Edits to a minibinder against an FHA domain-containing protein from Microbacterium

An arginine in a loop of the target, with a second arginine close by, gave this site its most distinctive feature, a patch of positive charge. The target was an FHA domain-containing protein from Microbacterium, possibly just one domain of it, and the binder was a 76-residue minibinder. Nothing was measured in the lab: all structures were predicted, and each effect was called from the computed interface.

Target sequence: MTIRSLPPAAPVSLGAGARVLAVLTWDDGSRIAVYGPALCGRNPAAEWGLASIPVRDETLSLSRTHFEIGGDAAGAWIADRHSMNGTVLVRDGGRHPLVAGLPTTLRAGDRLELGDRTAVVGIGS

Starting binder: NILGLLAPVPTATAEQFDQIFEEVAQQLEAEYGEEETEIILADIMEALSPLMPPSQRRRQRRLFRRFLRRYMRRRR

This is the structural model for those sequences.
Amino acid sequence: MTIRSLPPAAPVSLGAGARVLAVLTWDDGSRIAVYGPALCGRNPAAEWGLASIPVRDETLSLSRTHFEIGGDAAGAWIADRHSMNGTVLVRDGGRHPLVAGLPTTLRAGDRLELGDRTAVVGIGS
Amino acid sequence: NILGLLAPVPTATAEQFDQIFEEVAQQLEAEYGEEETEIILADIMEALSPLMPPSQRRRQRRLFRRFLRRYMRRRR
Repeated sequence: MTIRSLPPAAPVSLGAGARVLAVLTWDDGSRIAVYGPALCGRNPAAEWGLASIPVRDETLSLSRTHFEIGGDAAGAWIADRHSMNGTVLVRDGGRHPLVAGLPTTLRAGDRLELGDRTAVVGIGS
Repeated sequence: NILGLLAPVPTATAEQFDQIFEEVAQQLEAEYGEEETEIILADIMEALSPLMPPSQRRRQRRLFRRFLRRYMRRRR
């Protein structure tokens, strides 16, 4: 698991032929493409320069703003936004609870556990 | 006053925790109905969590998840 400092704050511009930072495939089969920095949770806050991606949460186990996903020159990353139940990254058979606020580089095949919900990370080719 | 009821939550025993949230839920149900009350309870606990010491946060989170699961089952 790679840990690094937060990238500089800059919005990702979506031009012609916008590129996908990551695809989240949720445990209900839904697939969500992430094109730029975004907040994810059951009812994400509105923040300048960040998209809001609501996540279905029937058991109320996600925080309203649970995690942030973004990208930089090193690729896509995830950071827990001080969620109540935490964010766990599962990679290569290991479970890695994320440290709140600390970005972690994502890789294709990573699994994210968020309360009772899970998602598998796809990275564009 | 719901805020006053919540003051002991960070250090509550399991029994005190349940008593506090049962009373809070009862007051919220009188105003909002059962389905909205579930969401408000989750939002309340999310707001309280950063105000707790980290060592208490995990225990109180576990108590809340147990309370909320029981509360949601009781509705059915």

That arginine was the target's R64, and its companion was R42. In the starting model, binder helix 3 formed salt bridges to both through D43 and E46. Binder I39, A42 and L68 lay against the target's L60, and binder M45 and R61 against its M84. From helix 4, binder R65 and R69 paired with the target's D116. Each mutant carried one binder edit and was compared with the running best.

1. R to W at position 61, in helix 4, was predicted to be strongly deleterious. The arginine had hydrogen-bonded to the backbone of the target's M84 and rested against M84 and N85. With tryptophan, the model could not place the binder reliably. A rigid indole probably could not reproduce the reach of a slender, flexible side chain with hydrogen-bond donors at its tip. The starting design remained the running best.

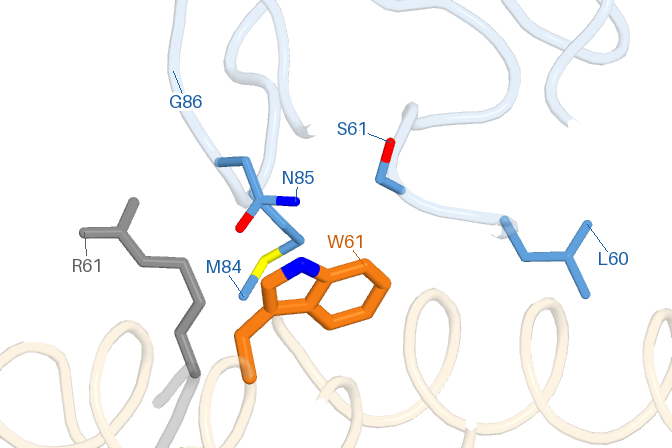
R to W at binder position 61 near target M84 and N85, with the old side chain gray, the new one orange and target residues blue. Here and below, any dashes link polar atoms that lie close in one sampled model; some don't hold up in repeat predictions, and the text doesn't count them.

2. With S to D at position 49, in helix 3, computed binding went up. The serine had only grazed the target's M84, whereas the aspartate settled against it, and binder E46 gained contact with M84 too. No salt bridge appeared, so the benefit may have come from a closer fit around the methionine rather than from charge pairing. This mutant became the running best.

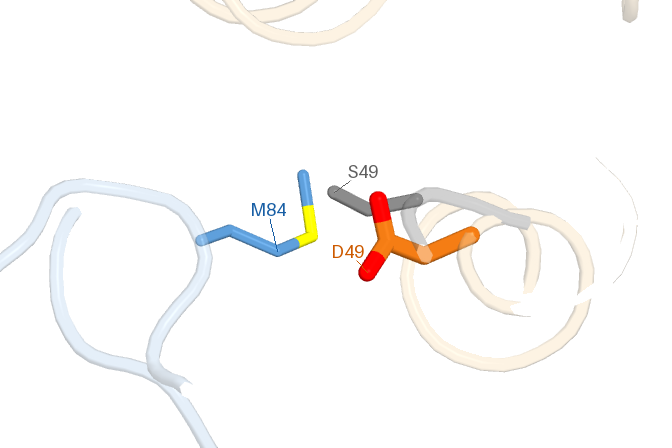
S to D at binder position 49, beside target M84.

3. D to Y at position 43, in helix 3, was computed to be highly unfavorable. The aspartate had formed salt bridges with the target's R42 and R64 and lain against R64. The mutant had no trustworthy binding pose. Tyrosine removed the negative charge facing the arginines and added a bulky ring, and either change could have contributed. D43 was kept.

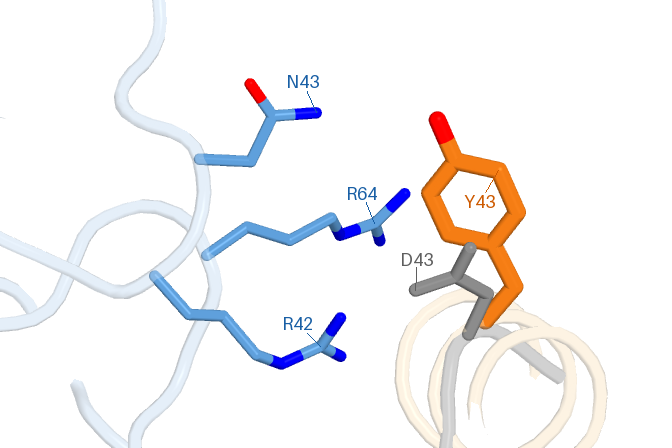
D to Y at binder position 43, laid onto the earlier design's pose, with target R42, N43 and R64.

4. Predicted binding was far weaker after E to W at position 46, also in helix 3. The glutamate had bridged to the target's R42 and R64, hydrogen-bonded to the R64 backbone, and fitted against S63, R64 and M84. No convincing complex emerged with tryptophan. A carboxylate can both balance positive charge and accept a backbone hydrogen bond, and indole was presumably a poor substitute in either role. The edit was dropped.

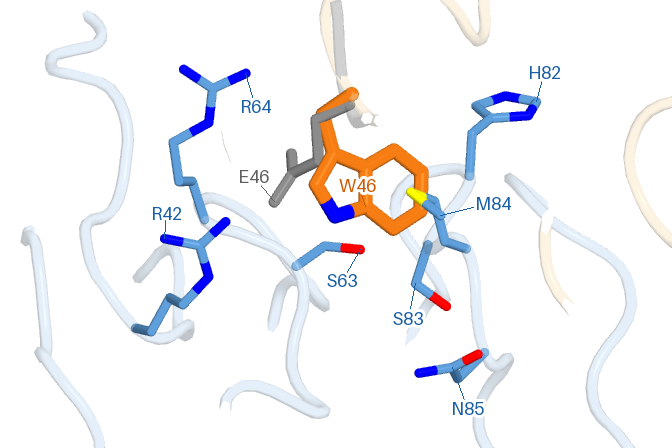
E to W at binder position 46, laid onto the earlier design's pose, among target R42, S63, R64 and M84.

5. R to H at position 75, at the end of helix 4, was predicted to be neutral. Neither side chain made lasting contact with the target, which fitted the lack of an effect from shortening this residue and removing most of its charge. The running best was unchanged.

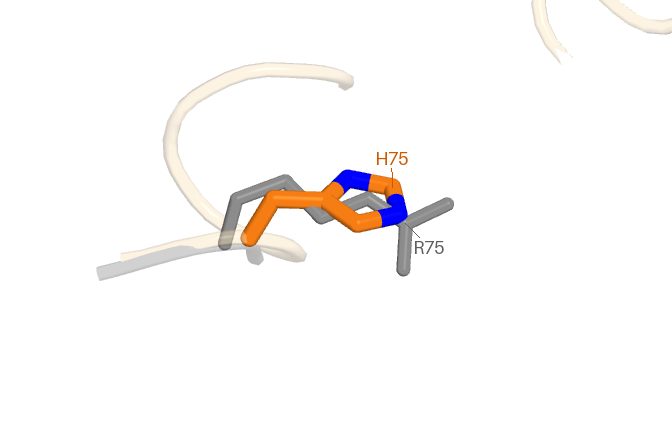
R to H at binder position 75, with no target residue near enough to be drawn.

6. E to R at position 46 sent computed binding sharply down. In place of the glutamate that had paired with the target's R42 and R64, the mutant offered another positive charge, and its docking became uncertain. Repulsion was a likely contributor. Since neutral tryptophan had also fared badly, the shared cause appeared to be loss of the well-fitted carboxylate. E46 stayed.

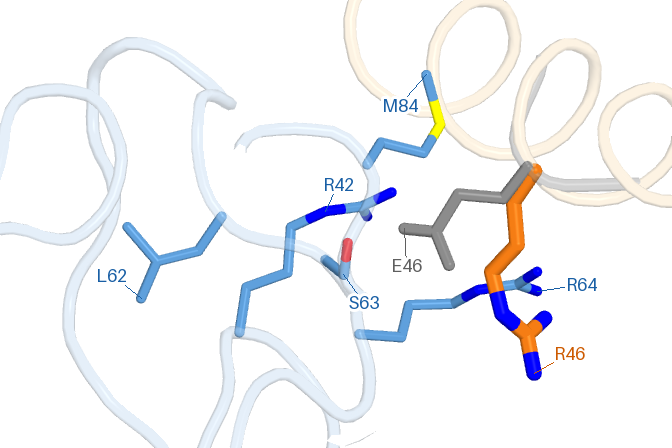
E to R at binder position 46, laid onto the earlier design's pose, near target R42, S63 and R64.

7. M to I at position 72, in helix 4, was predicted to be beneficial. Both side chains lay against the target's T59 and L60, so the partners alone did not explain the gain. Isoleucine is branched and less flexible than methionine, and it may have presented a better-defined hydrophobic surface to this loop. I72 joined D49 in the running best.

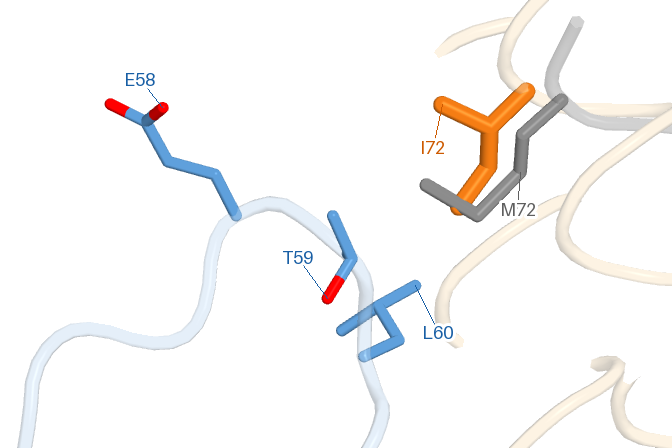
M to I at binder position 72, beside target E58, T59 and L60.

8. Computed binding held about level with E to Q at position 38, in helix 3. The glutamate had leaned on the target's L60, while the glutamine only brushed it. Leucine offers no partner for a charge, which may explain why exchanging the acid for an amide mattered little. The edit was not carried forward.

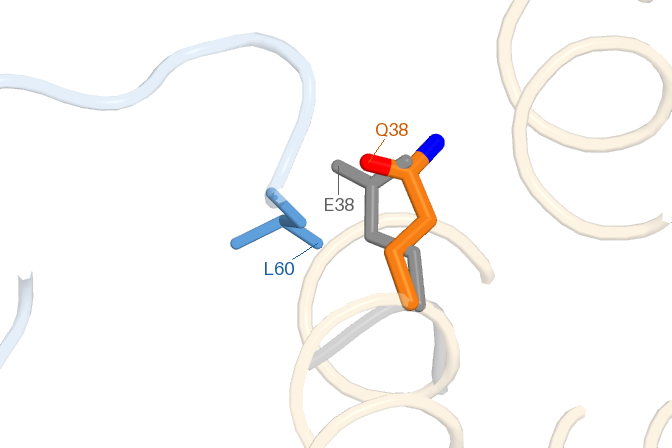
E to Q at binder position 38, next to target L60.

9. R to E at position 69, in helix 4, was computed to be unfavorable. The arginine had formed a salt bridge with the target's D116, and the glutamate kept no regular contact with the target. The loss of that pair, perhaps with some repulsion between the acids, was the likely cause. The cost was clear, though smaller than that of reversing the charge at binder position 46. R69 was retained.

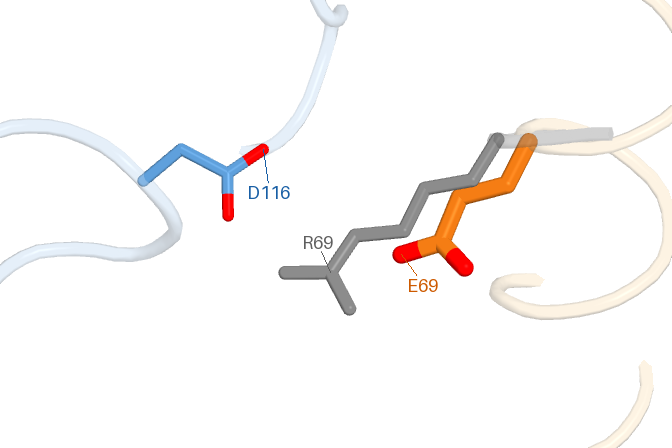
R to E at binder position 69, near target D116.

10. Y to W at position 71, in helix 4, made predicted binding much weaker. Neither ring engaged the target consistently, but the neighboring binder residue, I72, lost its contact with the target's L60. The larger ring might have disturbed the binder's own packing and shifted the helix, although the contacts did not fully explain so large a drop. Y71 was kept.

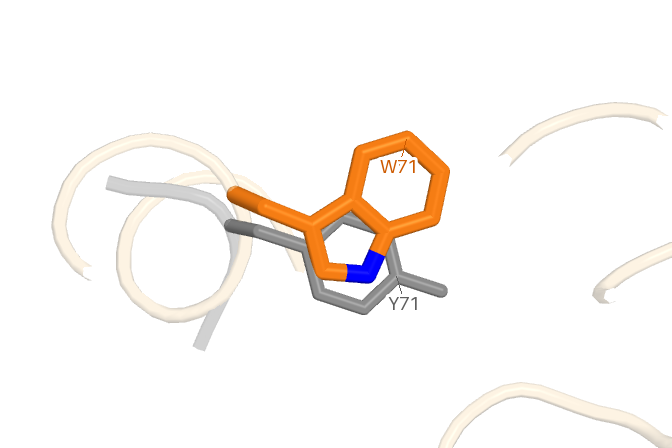
Y to W at binder position 71, with no target residue within drawing range.

11. R to H at position 65, in helix 4, was predicted to be severely deleterious. The arginine had rested against the target's G115 and formed a salt bridge with D116. Histidine merely skimmed the target's S61 and D116, and binder I39 came away from the target's L60. Shorter and mostly uncharged, histidine probably could not hold the acidic loop, and the loosening seemed to extend to helix 3. The mutant was set aside.

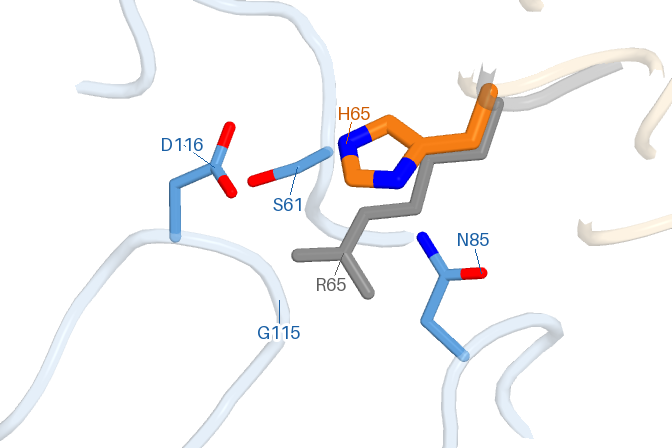
R to H at binder position 65, with target S61, N85, G115 and D116.

12. Computed binding went down steeply with F to R at position 64, in helix 4. Old and new side chains both made only glancing contact with the target's M84. Elsewhere, binder I39 lost the target's L60 and binder M45 lost M84. Because both belonged to helix 3, the phenylalanine may have supported the packing between the helices, a hydrophobic role for which arginine is poorly suited. The binder kept F64.

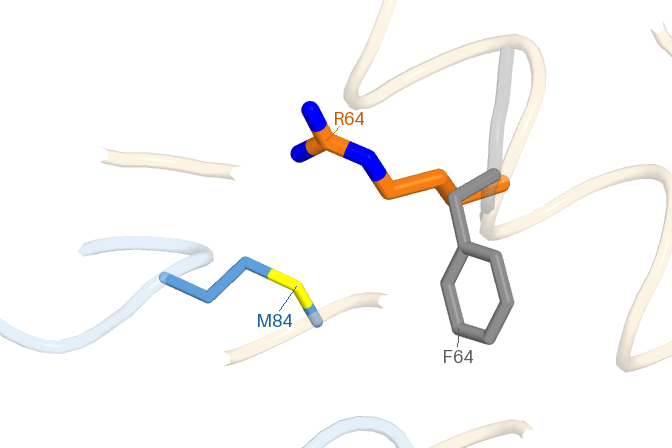
F to R at binder position 64, near target M84.

13. E to D at position 38 was computed to be neutral. The shorter acid still lay against the target's L60, although binder D43 lost its packing with the target's R64 and binder I72 lost contact with L60. Such contacts could evidently lapse without an obvious cost, a reason not to blame the tryptophan result at position 71 on I72 alone. With E, Q and D faring alike, E38 stayed.

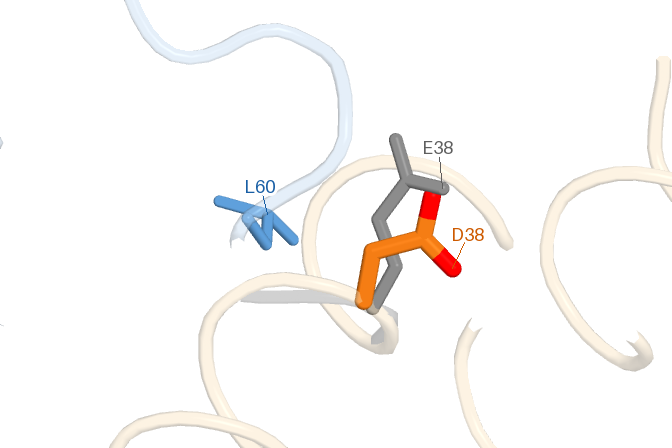
E to D at binder position 38, next to target L60.

14. D to L at position 43 left predicted binding far weaker. Leucine could not replace the salt bridges to the target's R42 and R64, and the model again found no dependable arrangement of the two chains. Leucine is much nearer to aspartate in shape than tyrosine is, so the two mutants together pointed to the missing carboxylate more than to bulk. The edit was discarded.

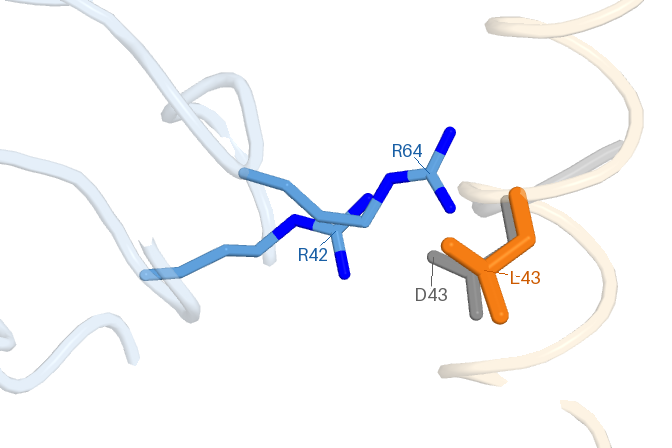
D to L at binder position 43, laid onto the earlier design's pose, with target R42 and R64.

15. I to V at position 39, in helix 3, left computed binding essentially unchanged. Valine preserved the contact with the target's L60, suggesting that a slightly smaller hydrophobic residue sufficed here. Binder R76 also gained a hydrogen bond to the backbone of the target's E58, without an evident net benefit. The running best kept I39.

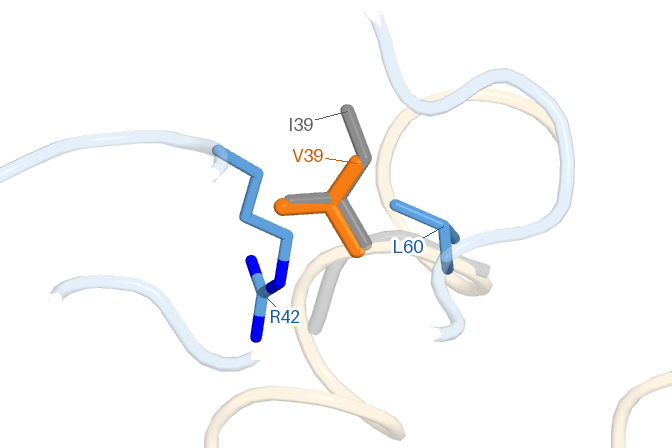
I to V at binder position 39, near target R42 and L60.

16. I to V at position 72 was predicted to be deleterious. Isoleucine had reached the target's T59 and L60, but valine, one carbon shorter, held steady contact with neither. Branching alone was therefore unlikely to explain the advantage over methionine, and the position seemed to need enough length as well. I72 remained.

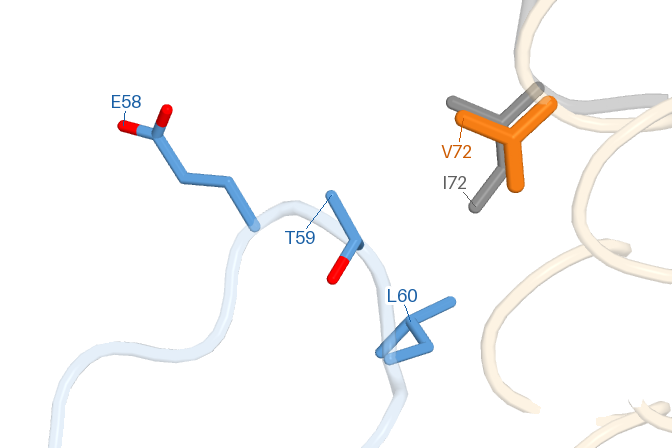
I to V at binder position 72, beside target E58, T59 and L60.

17. Predicted binding was stronger with A to D at position 47, in helix 3. Alanine had made no persistent contact with the target, whereas aspartate formed a salt bridge with the target's R64. Sitting next to binder E46 and one turn from D43, it extended the acidic face of the helix toward the positive patch, which plausibly accounted for the gain. This mutant became the running best.

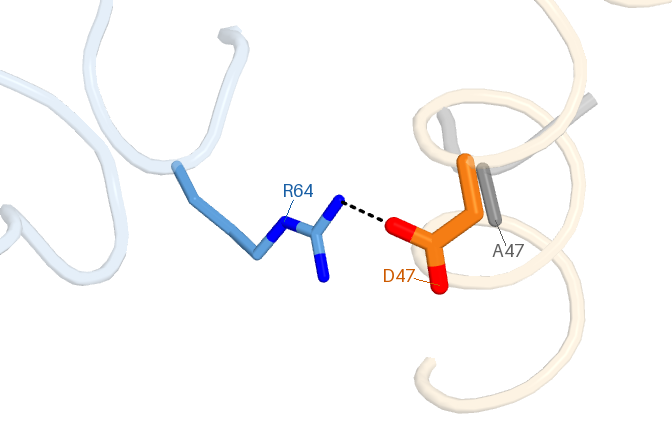
A to D at binder position 47, with target R64.

18. L to A at position 3, in helix 1, was predicted to be neutral. Neither residue kept in contact with the target, and trimming this side chain apparently did little to the interface. The edit was not adopted.

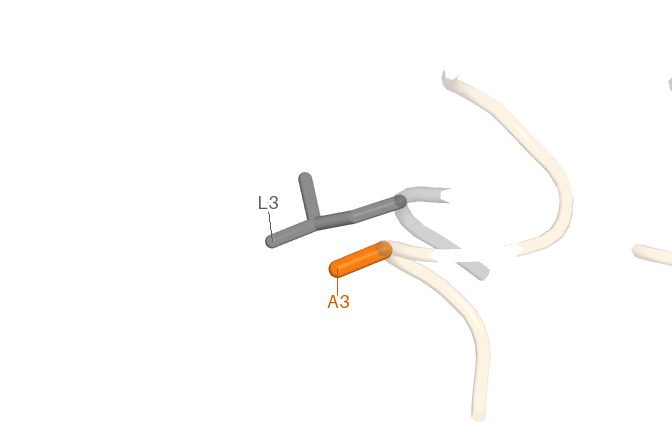
L to A at binder position 3, with no target residue close enough to appear.

The best design overall combined S to D at position 49, M to I at position 72 and A to D at position 47. Its predicted binding was far stronger than that of the starting design, and its interface was modelled with confidence.

Final binder: NILGLLAPVPTATAEQFDQIFEEVAQQLEAEYGEEETEIILADIMEDLDPLMPPSQRRRQRRLFRRFLRRYIRRRR

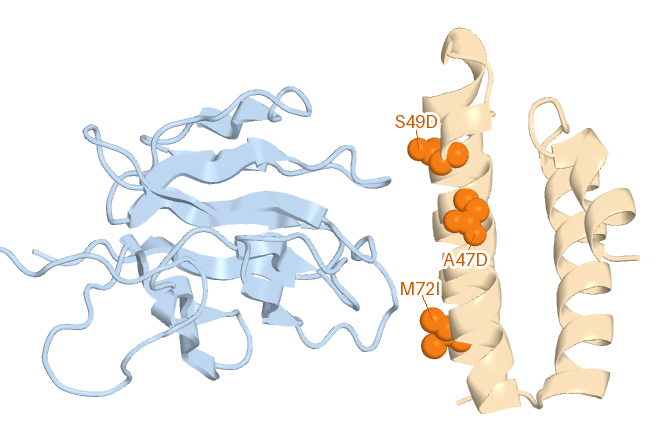
The whole final complex, with the target pale blue, the binder pale orange and the side chains that differ from the start as orange spheres.

Against this target, the predictions favored an acidic face on helix 3, with binder D43 and E46 pairing with the target's R42 and R64, and D47 adding a bridge to R64. On helix 4 they favored long, positive side chains: R61 to reach the backbone of the target's M84, and R65 and R69 to pair with its D116. Around the target's T59 and L60 they favored hydrophobic contact, with isoleucine at binder position 72 ahead of methionine or valine. Binder L68 and either isoleucine or valine at position 39 also met L60. Beside the target's M84, where binder M45 lay, aspartate was preferred to serine at position 49.

Binder positions 3, 38 and 75 tolerated the edits tried. The predictions argued against giving up the acids at binder positions 43 and 46, replacing the arginines at 61 or 65 with rings, or reversing the charge at 69. They also favored keeping binder F64 and Y71, whose replacement was computed to be very costly even though they had little or no direct contact with the target.